# Mutating a nanobody against a phage head-tail adaptor

The target was a phage head-tail adaptor from an uncultured Clostridium species.

Target sequence: MFLDKVLYFLTEYTEQNRIGNNIKKYSKRKVFCSEKSVGQNQFYQAQMIGLEPAYVLVIRPFEYKNERLVEYNGIMFKILKVFKKSSTELEITLEAVKIGE

Starting nanobody: DVQLVESGGGLVQPGGSLRLSCAASGRTSSIDLMGWFRQAPGKEREFVVAITRRRYVLDAVSLEGRFTISRDNAKNTVYLQINSLRPEDTAVYYCASGNRSRGYGYNGPRGYDYWGQGTLVTVSS

In silico complex, binder last:
Amino acid sequence: MFLDKVLYFLTEYTEQNRIGNNIKKYSKRKVFCSEKSVGQNQFYQAQMIGLEPAYVLVIRPFEYKNERLVEYNGIMFKILKVFKKSSTELEITLEAVKIGE
Amino acid sequence: DVQLVESGGGLVQPGGSLRLSCAASGRTSSIDLMGWFRQAPGKEREFVVAITRRRYVLDAVSLEGRFTISRDNAKNTVYLQINSLRPEDTAVYYCASGNRSRGYGYNGPRGYDYWGQGTLVTVSS
Repeated sequence: MFLDKVLYFLTEYTEQNRIGNNIKKYSKRKVFCSEKSVGQNQFYQAQMIGLEPAYVLVIRPFEYKNERLVEYNGIMFKILKVFKKSSTELEITLEAVKIGE
Repeated sequence: DVQLVESGGGLVQPGGSLRLSCAASGRTSSIDLMGWFRQAPGKEREFVVAITRRRYVLDAVSLEGRFTISRDNAKNTVYLQINSLRPEDTAVYYCASGNRSRGYGYNGPRGYDYWGQGTLVTVSS
């Protein structure tokens, strides 16, 4: 497995701005990953049950610390599911954030 | 074929807000992904935000949540609300549409099949 891509795990924290309002910020932790191809059949089958996966990324299992958010290619995603494929491969399925409901 | 028409660009003061619209016409039933890119003078076209038909949003983390997209599927129209405008937001804003294809990133122009002519946003210094 070639870990030729980068993701950042995001951890939310709150910081006060200079007028005292709380603002959300994210700390970032860099992790090397590989991008697994999502086949058209896999994408179609996921959509039939109401899922819209954007990416499937593979990391070493020890890198995952139960984060809920990932930045990949500059875009924020939430983690839809985590699947330990083997002792050396953890699959993280990313989904875009849904608005309005 | 799909045609995209942007509107709502203009001159605004720093700290102001602007709402852009993009209406799609033609073969719109095949459109899943609609989004916004921008291009400042001398820079490459930059991804801003996109939204799927089911209202899943792909946000650029670097833009710090100042750009909010919404979508009216009945009108085949997406809207971009830009808040807390800064001089560095001055750019031509392009609407784009496409389907999520395997192998292309959502934040790259290669993932989008149709493009509007662009609408200019100018933030005065």

The site centred on target strand residues Ile75 to Phe77 and the stretch from Glu95 to Ile99. The binder's CDR2 loop made backbone hydrogen bonds to both, while CDR3 reached target Val38, Glu52, Ala54 and Tyr55.

All structures and binding effects here were computed, not observed. Numbering is sequential along each chain, not by an antibody scheme. Each step mutated the best design so far.

## Step 1: p.Thr52Glu + p.Tyr106Phe

Binder Thr52 (CDR2) grazed target Glu52, and binder Tyr106 (CDR3) rested against target Ala54 and Tyr55. Note on this pair: predicted binding went down. No reliable pose emerged. Repulsion between the glutamates was plausible, but neither mutation was tested alone.

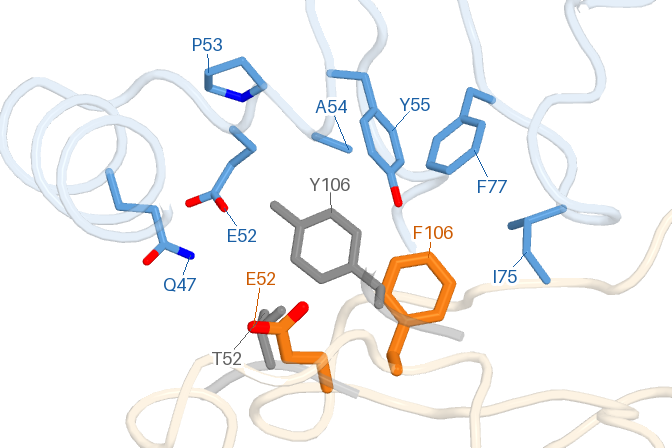
Mutations p.Thr52Glu + p.Tyr106Phe near target Glu52, Ala54 and Tyr55, with old side chains gray, new ones orange and target residues blue. These views use one predicted model apiece and draw its polar contacts as dashes; a bond that most other predictions lack is treated as absent in the text.

## Step 2: p.Arg54Ser

In CDR2, Arg54 formed a salt bridge with target Glu52. With serine there, recognition was predicted to continue essentially unaltered, and arginine stayed. Ser54 only brushed target Glu52 and Lys98, suggesting that the bridge added little.

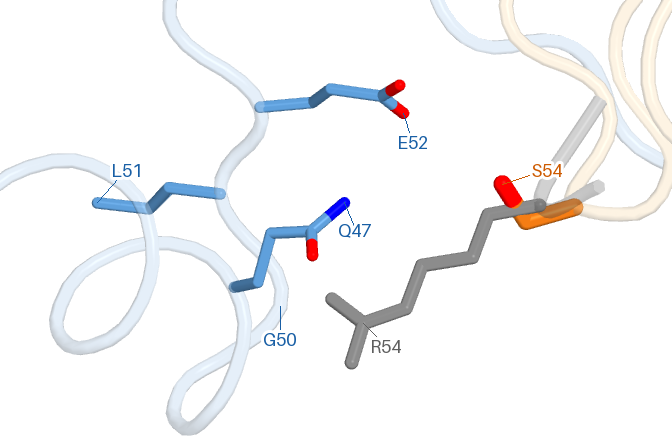
Mutation p.Arg54Ser near target Gly50, Leu51 and Glu52.

## Step 3: p.Arg55Val + p.Leu58Gly

In CDR2, Arg55 shared a backbone hydrogen bond with target Ile99, and Leu58 nestled against target Ile75, Phe77 and Ala96. The computed verdict: an impaired binder. The complex could not be placed with confidence. Glycine probably left that hydrophobic patch uncovered, though valine may have contributed.

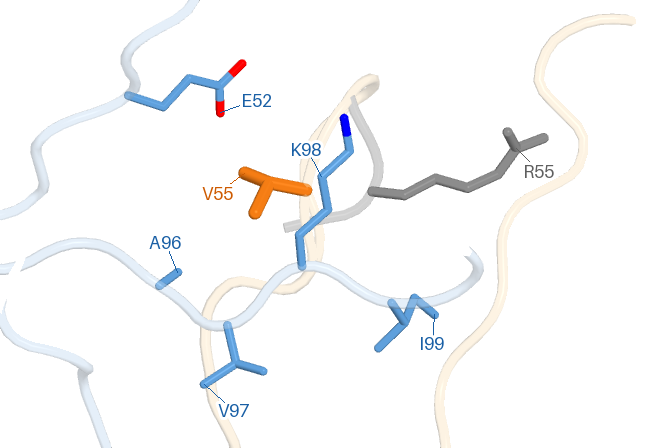
Mutation p.Arg55Val, overlaid on the earlier pose, near target Val97, Lys98 and Ile99.

## Step 4: p.Leu58Asn

Binder Leu58, on that same patch, was changed alone. In this variant, predicted recognition was poorer than in the best design so far. No dependable pose was found. Asparagine is close to leucine in size, so its polarity likely suited the patch badly.

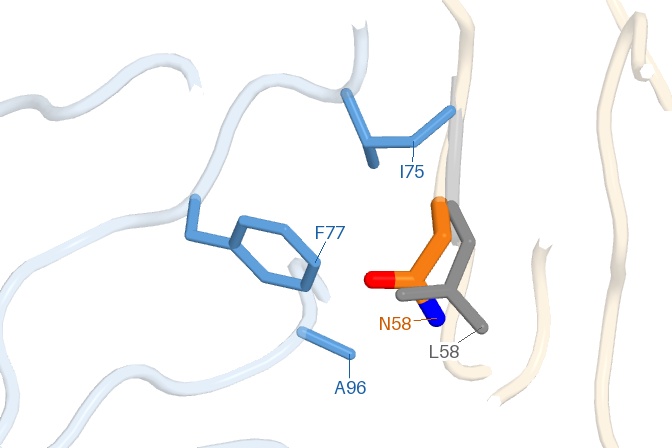
Mutation p.Leu58Asn near target Ile75, Phe77 and Ala96.

## Step 5: p.Arg55Leu + p.Asp59Ile

CDR2 residues Arg55 and Asp59 bonded backbone to backbone with target Ile99 and Met76, respectively. After these mutations, the binder was predicted to bind far tighter, and both were kept.

Both bonds persisted. Binder framework residue Glu64 gained contact with target Met76, while binder Tyr56 lost its hydrogen bond to target Glu95. Nonpolar side chains may have suited the hydrophobic neighbours better than charges did, but the credit could not be divided.

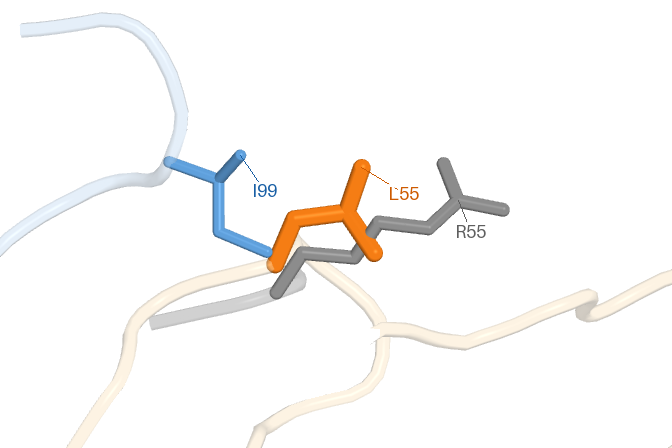
Mutation p.Arg55Leu beside target Ile99.

## Step 6: p.Leu58Ile + p.Ile59Leu

Binder Leu58 covered target Ile75, Phe77 and Ala96, and binder Ile59 held the backbone of target Met76. Note on this swap: predicted binding went down sharply. No trustworthy pose remained. Hydrophobicity hardly changed, so side-chain branching probably mattered at one or both positions.

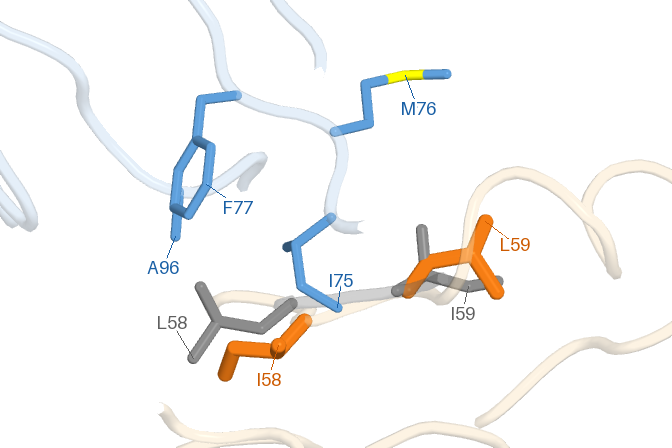
Mutations p.Leu58Ile + p.Ile59Leu near target Ile75, Met76, Phe77 and Ala96.

## Step 7: p.Tyr56Phe + p.Gly103Leu

Binder Tyr56 lay against target Glu52, Glu95, Ala96 and Lys98 and hydrogen-bonded to the target's Gly50 backbone. Gly103, in CDR3, had no stable contact. With both mutations made, recognition was expected to improve, and they were carried forward.

Phe56 kept the ring's packing without the hydrogen bond, and Leu103 reached target Phe43. Binder Tyr106 moved from target Ala54 to Tyr55 and Ile75, while binder Arg102 released target Val38 and Gln40. Added nonpolar contact or shedding a partly buried hydroxyl could have explained the gain.

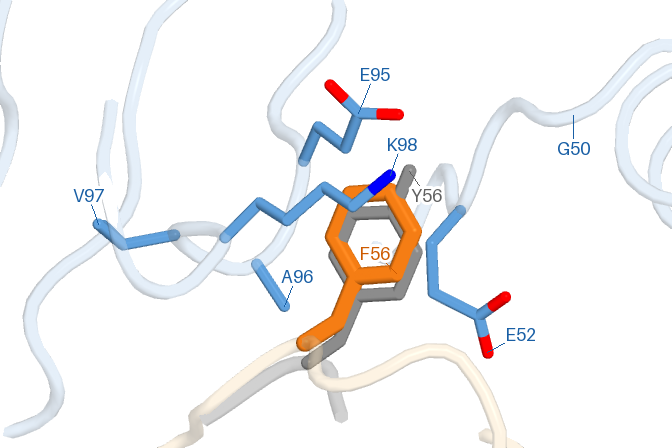
Mutation p.Tyr56Phe among target Gly50, Glu52, Glu95, Ala96 and Lys98.

## Step 8: p.Leu55Arg + p.Phe56Asn

Binder Leu55 held the backbone of target Ile99, and binder Phe56 sat among target Glu52, Glu95, Ala96 and Lys98. The computed verdict: a severely impaired binder.

Arg55 lost the backbone bond, and Asn56 traded the packing for a hydrogen bond to target Glu52. Arginine had supported that backbone bond at the start, so losing the neighbouring ring probably contributed.

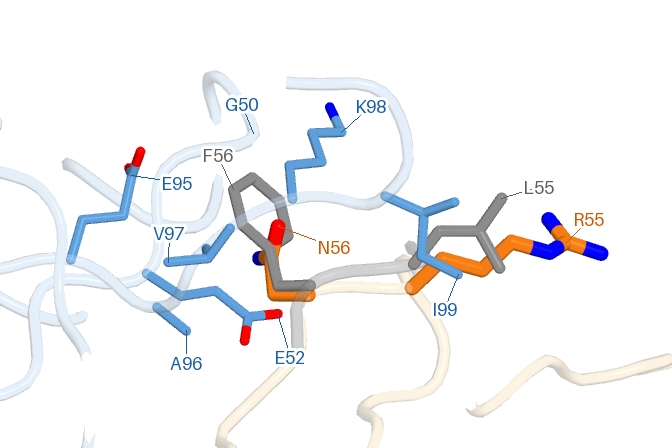
Mutations p.Leu55Arg + p.Phe56Asn near target Glu52, Lys98 and Ile99.

## Step 9: p.Tyr106Lys

Binder Tyr106 touched target Tyr55 and Ile75, hydrogen-bonding to the former. In this variant, predicted recognition improved over the best design so far, and lysine was retained.

Lys106 had no lasting contact. However, binder Tyr104 and Arg102 gained hydrogen bonds to target Glu35 and the Val38 backbone, respectively, while binder Leu103 left target Phe43. The benefit may have come indirectly, through CDR3 resettling.

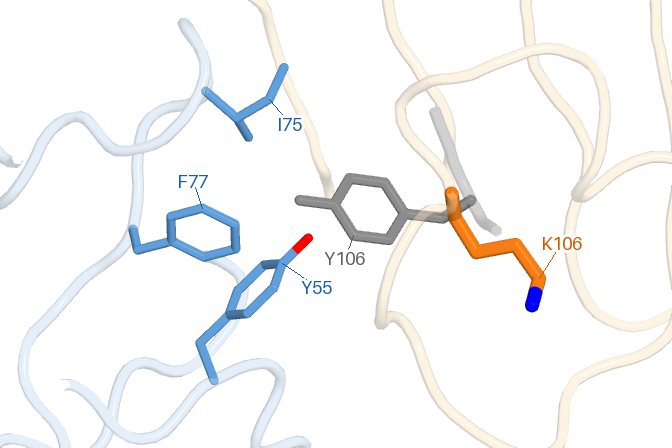
Mutation p.Tyr106Lys near target Tyr55, Ile75 and Phe77.

## Step 10: p.Ile59Met + p.Arg102Glu

Binder Ile59 paired with target Met76, while binder Arg102 bonded to the target's Val38 backbone and leaned on its Phe43. Note on this pair: modelled binding fell steeply.

Met59 kept the backbone bond, and Glu102 still touched target Phe43 but lost the hydrogen bond. Glutamate cannot donate to a backbone carbonyl, although its charge or methionine's shape could also have been responsible.

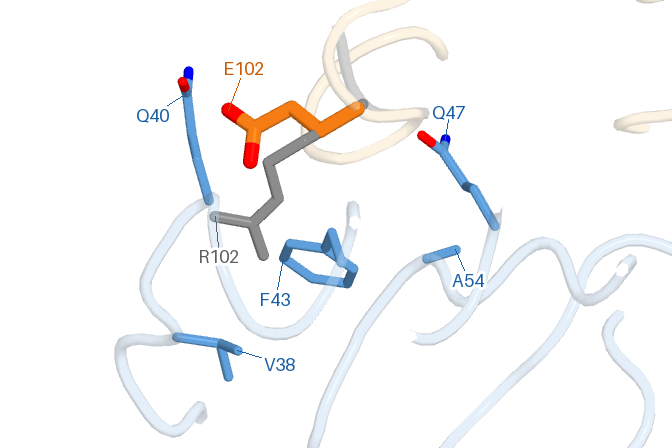
Mutation p.Arg102Glu near target Val38, Gln40 and Phe43.

## Step 11: p.Leu103Lys + p.Tyr104Thr

Binder Leu103 now touched target Ala54, and binder Tyr104 engaged target Glu35 and Tyr55. With these mutations made, recognition was predicted to deteriorate. Neither new residue held a steady contact, which likely loosened this part of CDR3.

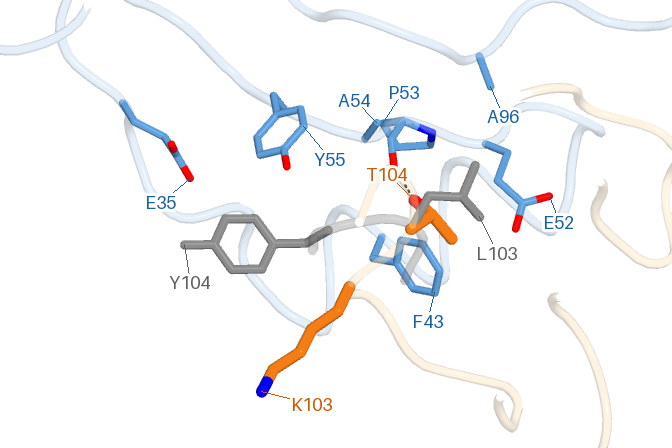
Mutations p.Leu103Lys + p.Tyr104Thr near target Glu35, Ala54 and Tyr55.

## Step 12: p.Tyr104Ser

Binder Tyr104, hydrogen-bonded to target Glu35 and resting on target Tyr55, was changed alone. The computed verdict: an improved binder, which became the best design so far.

Ser104 touched only target Tyr55, and binder Leu58 lost contact with target Ala96. These contacts did not explain the gain.

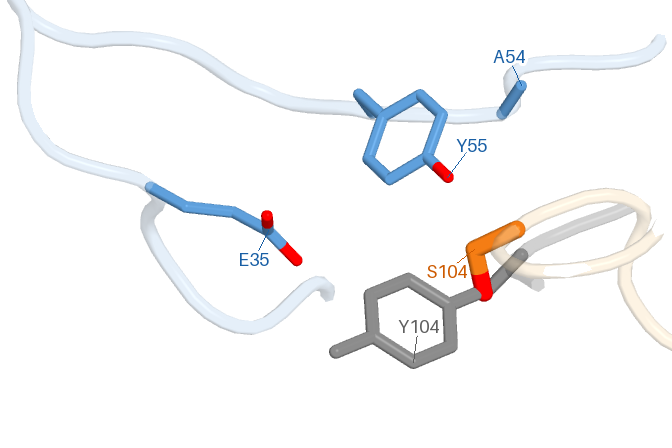
Mutation p.Tyr104Ser near target Glu35, Ala54 and Tyr55.

## Step 13: p.Phe56His + p.Ser104Ile

Binder Phe56 lay against target Glu52, Glu95, Ala96 and Lys98, and binder Ser104 against target Tyr55. In this variant, predicted recognition was poorer than in the best design so far.

His56 kept its neighbours, adding target Val97 and a hydrogen bond to target Glu95. Ile104 still met target Tyr55. The extra contacts did not account for the decline; burying a more polar ring was one possible cost.

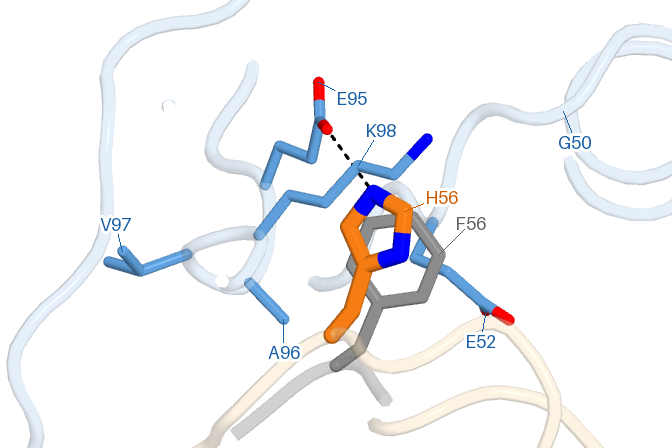
Mutation p.Phe56His among target Glu52, Glu95, Val97 and Lys98.

## Step 14: p.Ser104Lys

Binder Ser104 touched target Tyr55. After the mutation, the binder was expected to bind about as before, so serine stayed. Lys104 kept that contact and added a salt bridge to target Glu35, perhaps offset by the cost of stripping water from both charges.

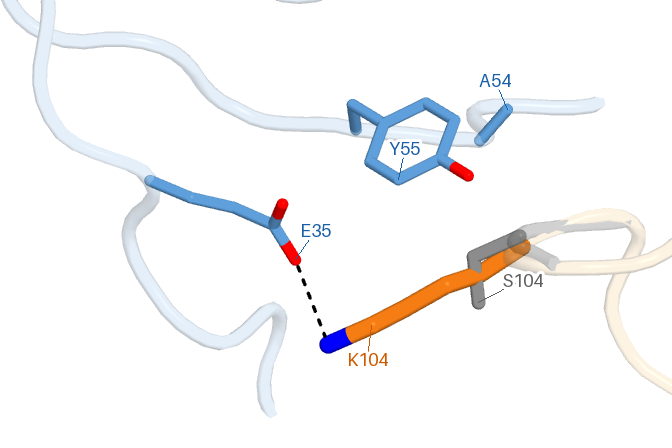
Mutation p.Ser104Lys near target Glu35 and Tyr55.

## Step 15: p.Ile59Trp + p.Ser104Val

Binder Ile59 and Ser104 contacted target Met76 and Tyr55, respectively. Note on this pair: predicted binding dropped a long way.

Both contacts survived, but binder Glu64 lost a salt bridge to target Lys24. Bulky tryptophan may have disturbed the nearby framework. Alternatively, β-branching may have suited binder position 104 poorly, since threonine and isoleucine there also appeared in losing pairs.

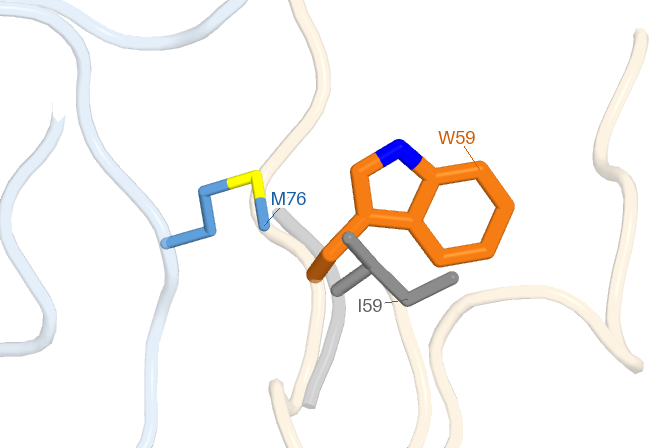
Mutation p.Ile59Trp beside target Met76.

## Step 16: p.Leu58Asp

Binder Leu58 rested on target Ile75 and Phe77. With aspartate there, recognition was predicted to deteriorate greatly. No convincing pose formed, probably because a charge was costly to bury against these nonpolar residues.

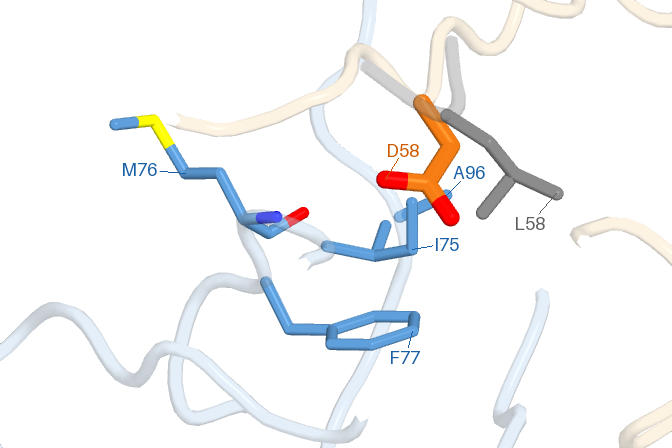
Mutation p.Leu58Asp, overlaid on the earlier pose, near target Ile75 and Phe77.

## Step 17: p.Arg102His

Binder Arg102 bonded to the target's Val38 backbone and touched its Phe43. The computed verdict: a roughly equivalent binder, so arginine remained. His102 kept only the contact with target Phe43. The hydrogen bond thus seemed dispensable, pointing to negative charge or binder Met59 as the problem in step 10.

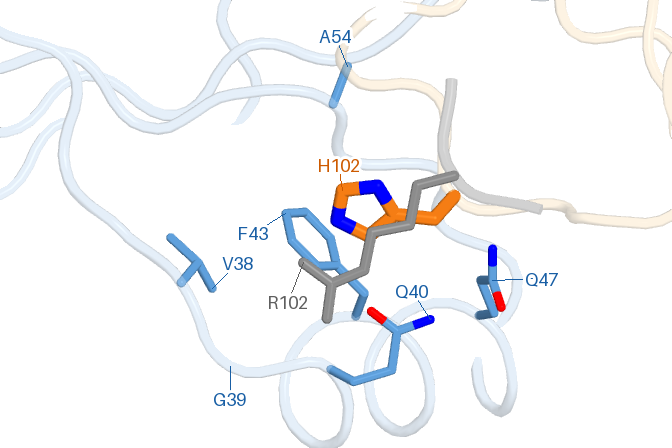
Mutation p.Arg102His near target Val38 and Phe43.

## What this target wants from a binder

The best design came from step 12 and carried p.Arg55Leu + p.Tyr56Phe + p.Asp59Ile + p.Gly103Leu + p.Tyr104Ser + p.Tyr106Lys. It was predicted to bind far better than the start, with a confidently modelled interface.

Final nanobody: DVQLVESGGGLVQPGGSLRLSCAASGRTSSIDLMGWFRQAPGKEREFVVAITRRLFVLIAVSLEGRFTISRDNAKNTVYLQINSLRPEDTAVYYCASGNRSRLSGKNGPRGYDYWGQGTLVTVSS

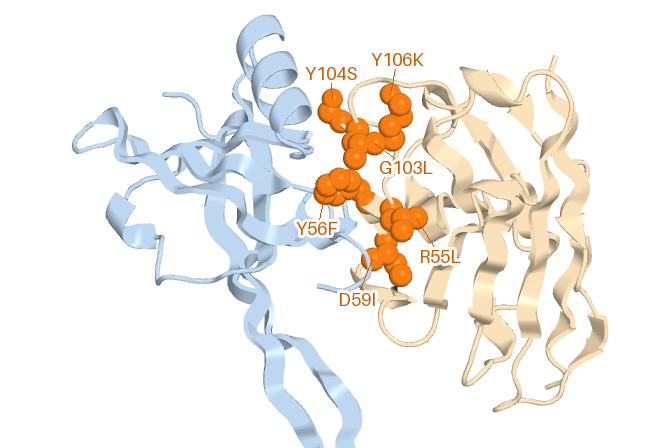
The final complex, with the target pale blue, the binder pale orange and side chains that differ from the start as orange spheres.

The predictions favored an interface carried by binder positions 55, 57, 59 and 61, bonded backbone to backbone with target Ile99, Val97, Met76 and Gly74, respectively. In the binder, they favored Leu58 against target Ile75 and Phe77, a nonpolar ring at 56, and Leu55 together with Ile59. In CDR3, they favored arginine or histidine at 102, serine or lysine at 104, lysine over tyrosine at 106 and, tentatively, leucine at 103.

They disfavored every variant that replaced binder Leu58, including the single polar and charged substitutions. On paired evidence only, they also disfavored asparagine or histidine at 56, replacing Ile59, and glutamate at 102. Salt bridges from binder positions 54 and 104 brought little predicted benefit.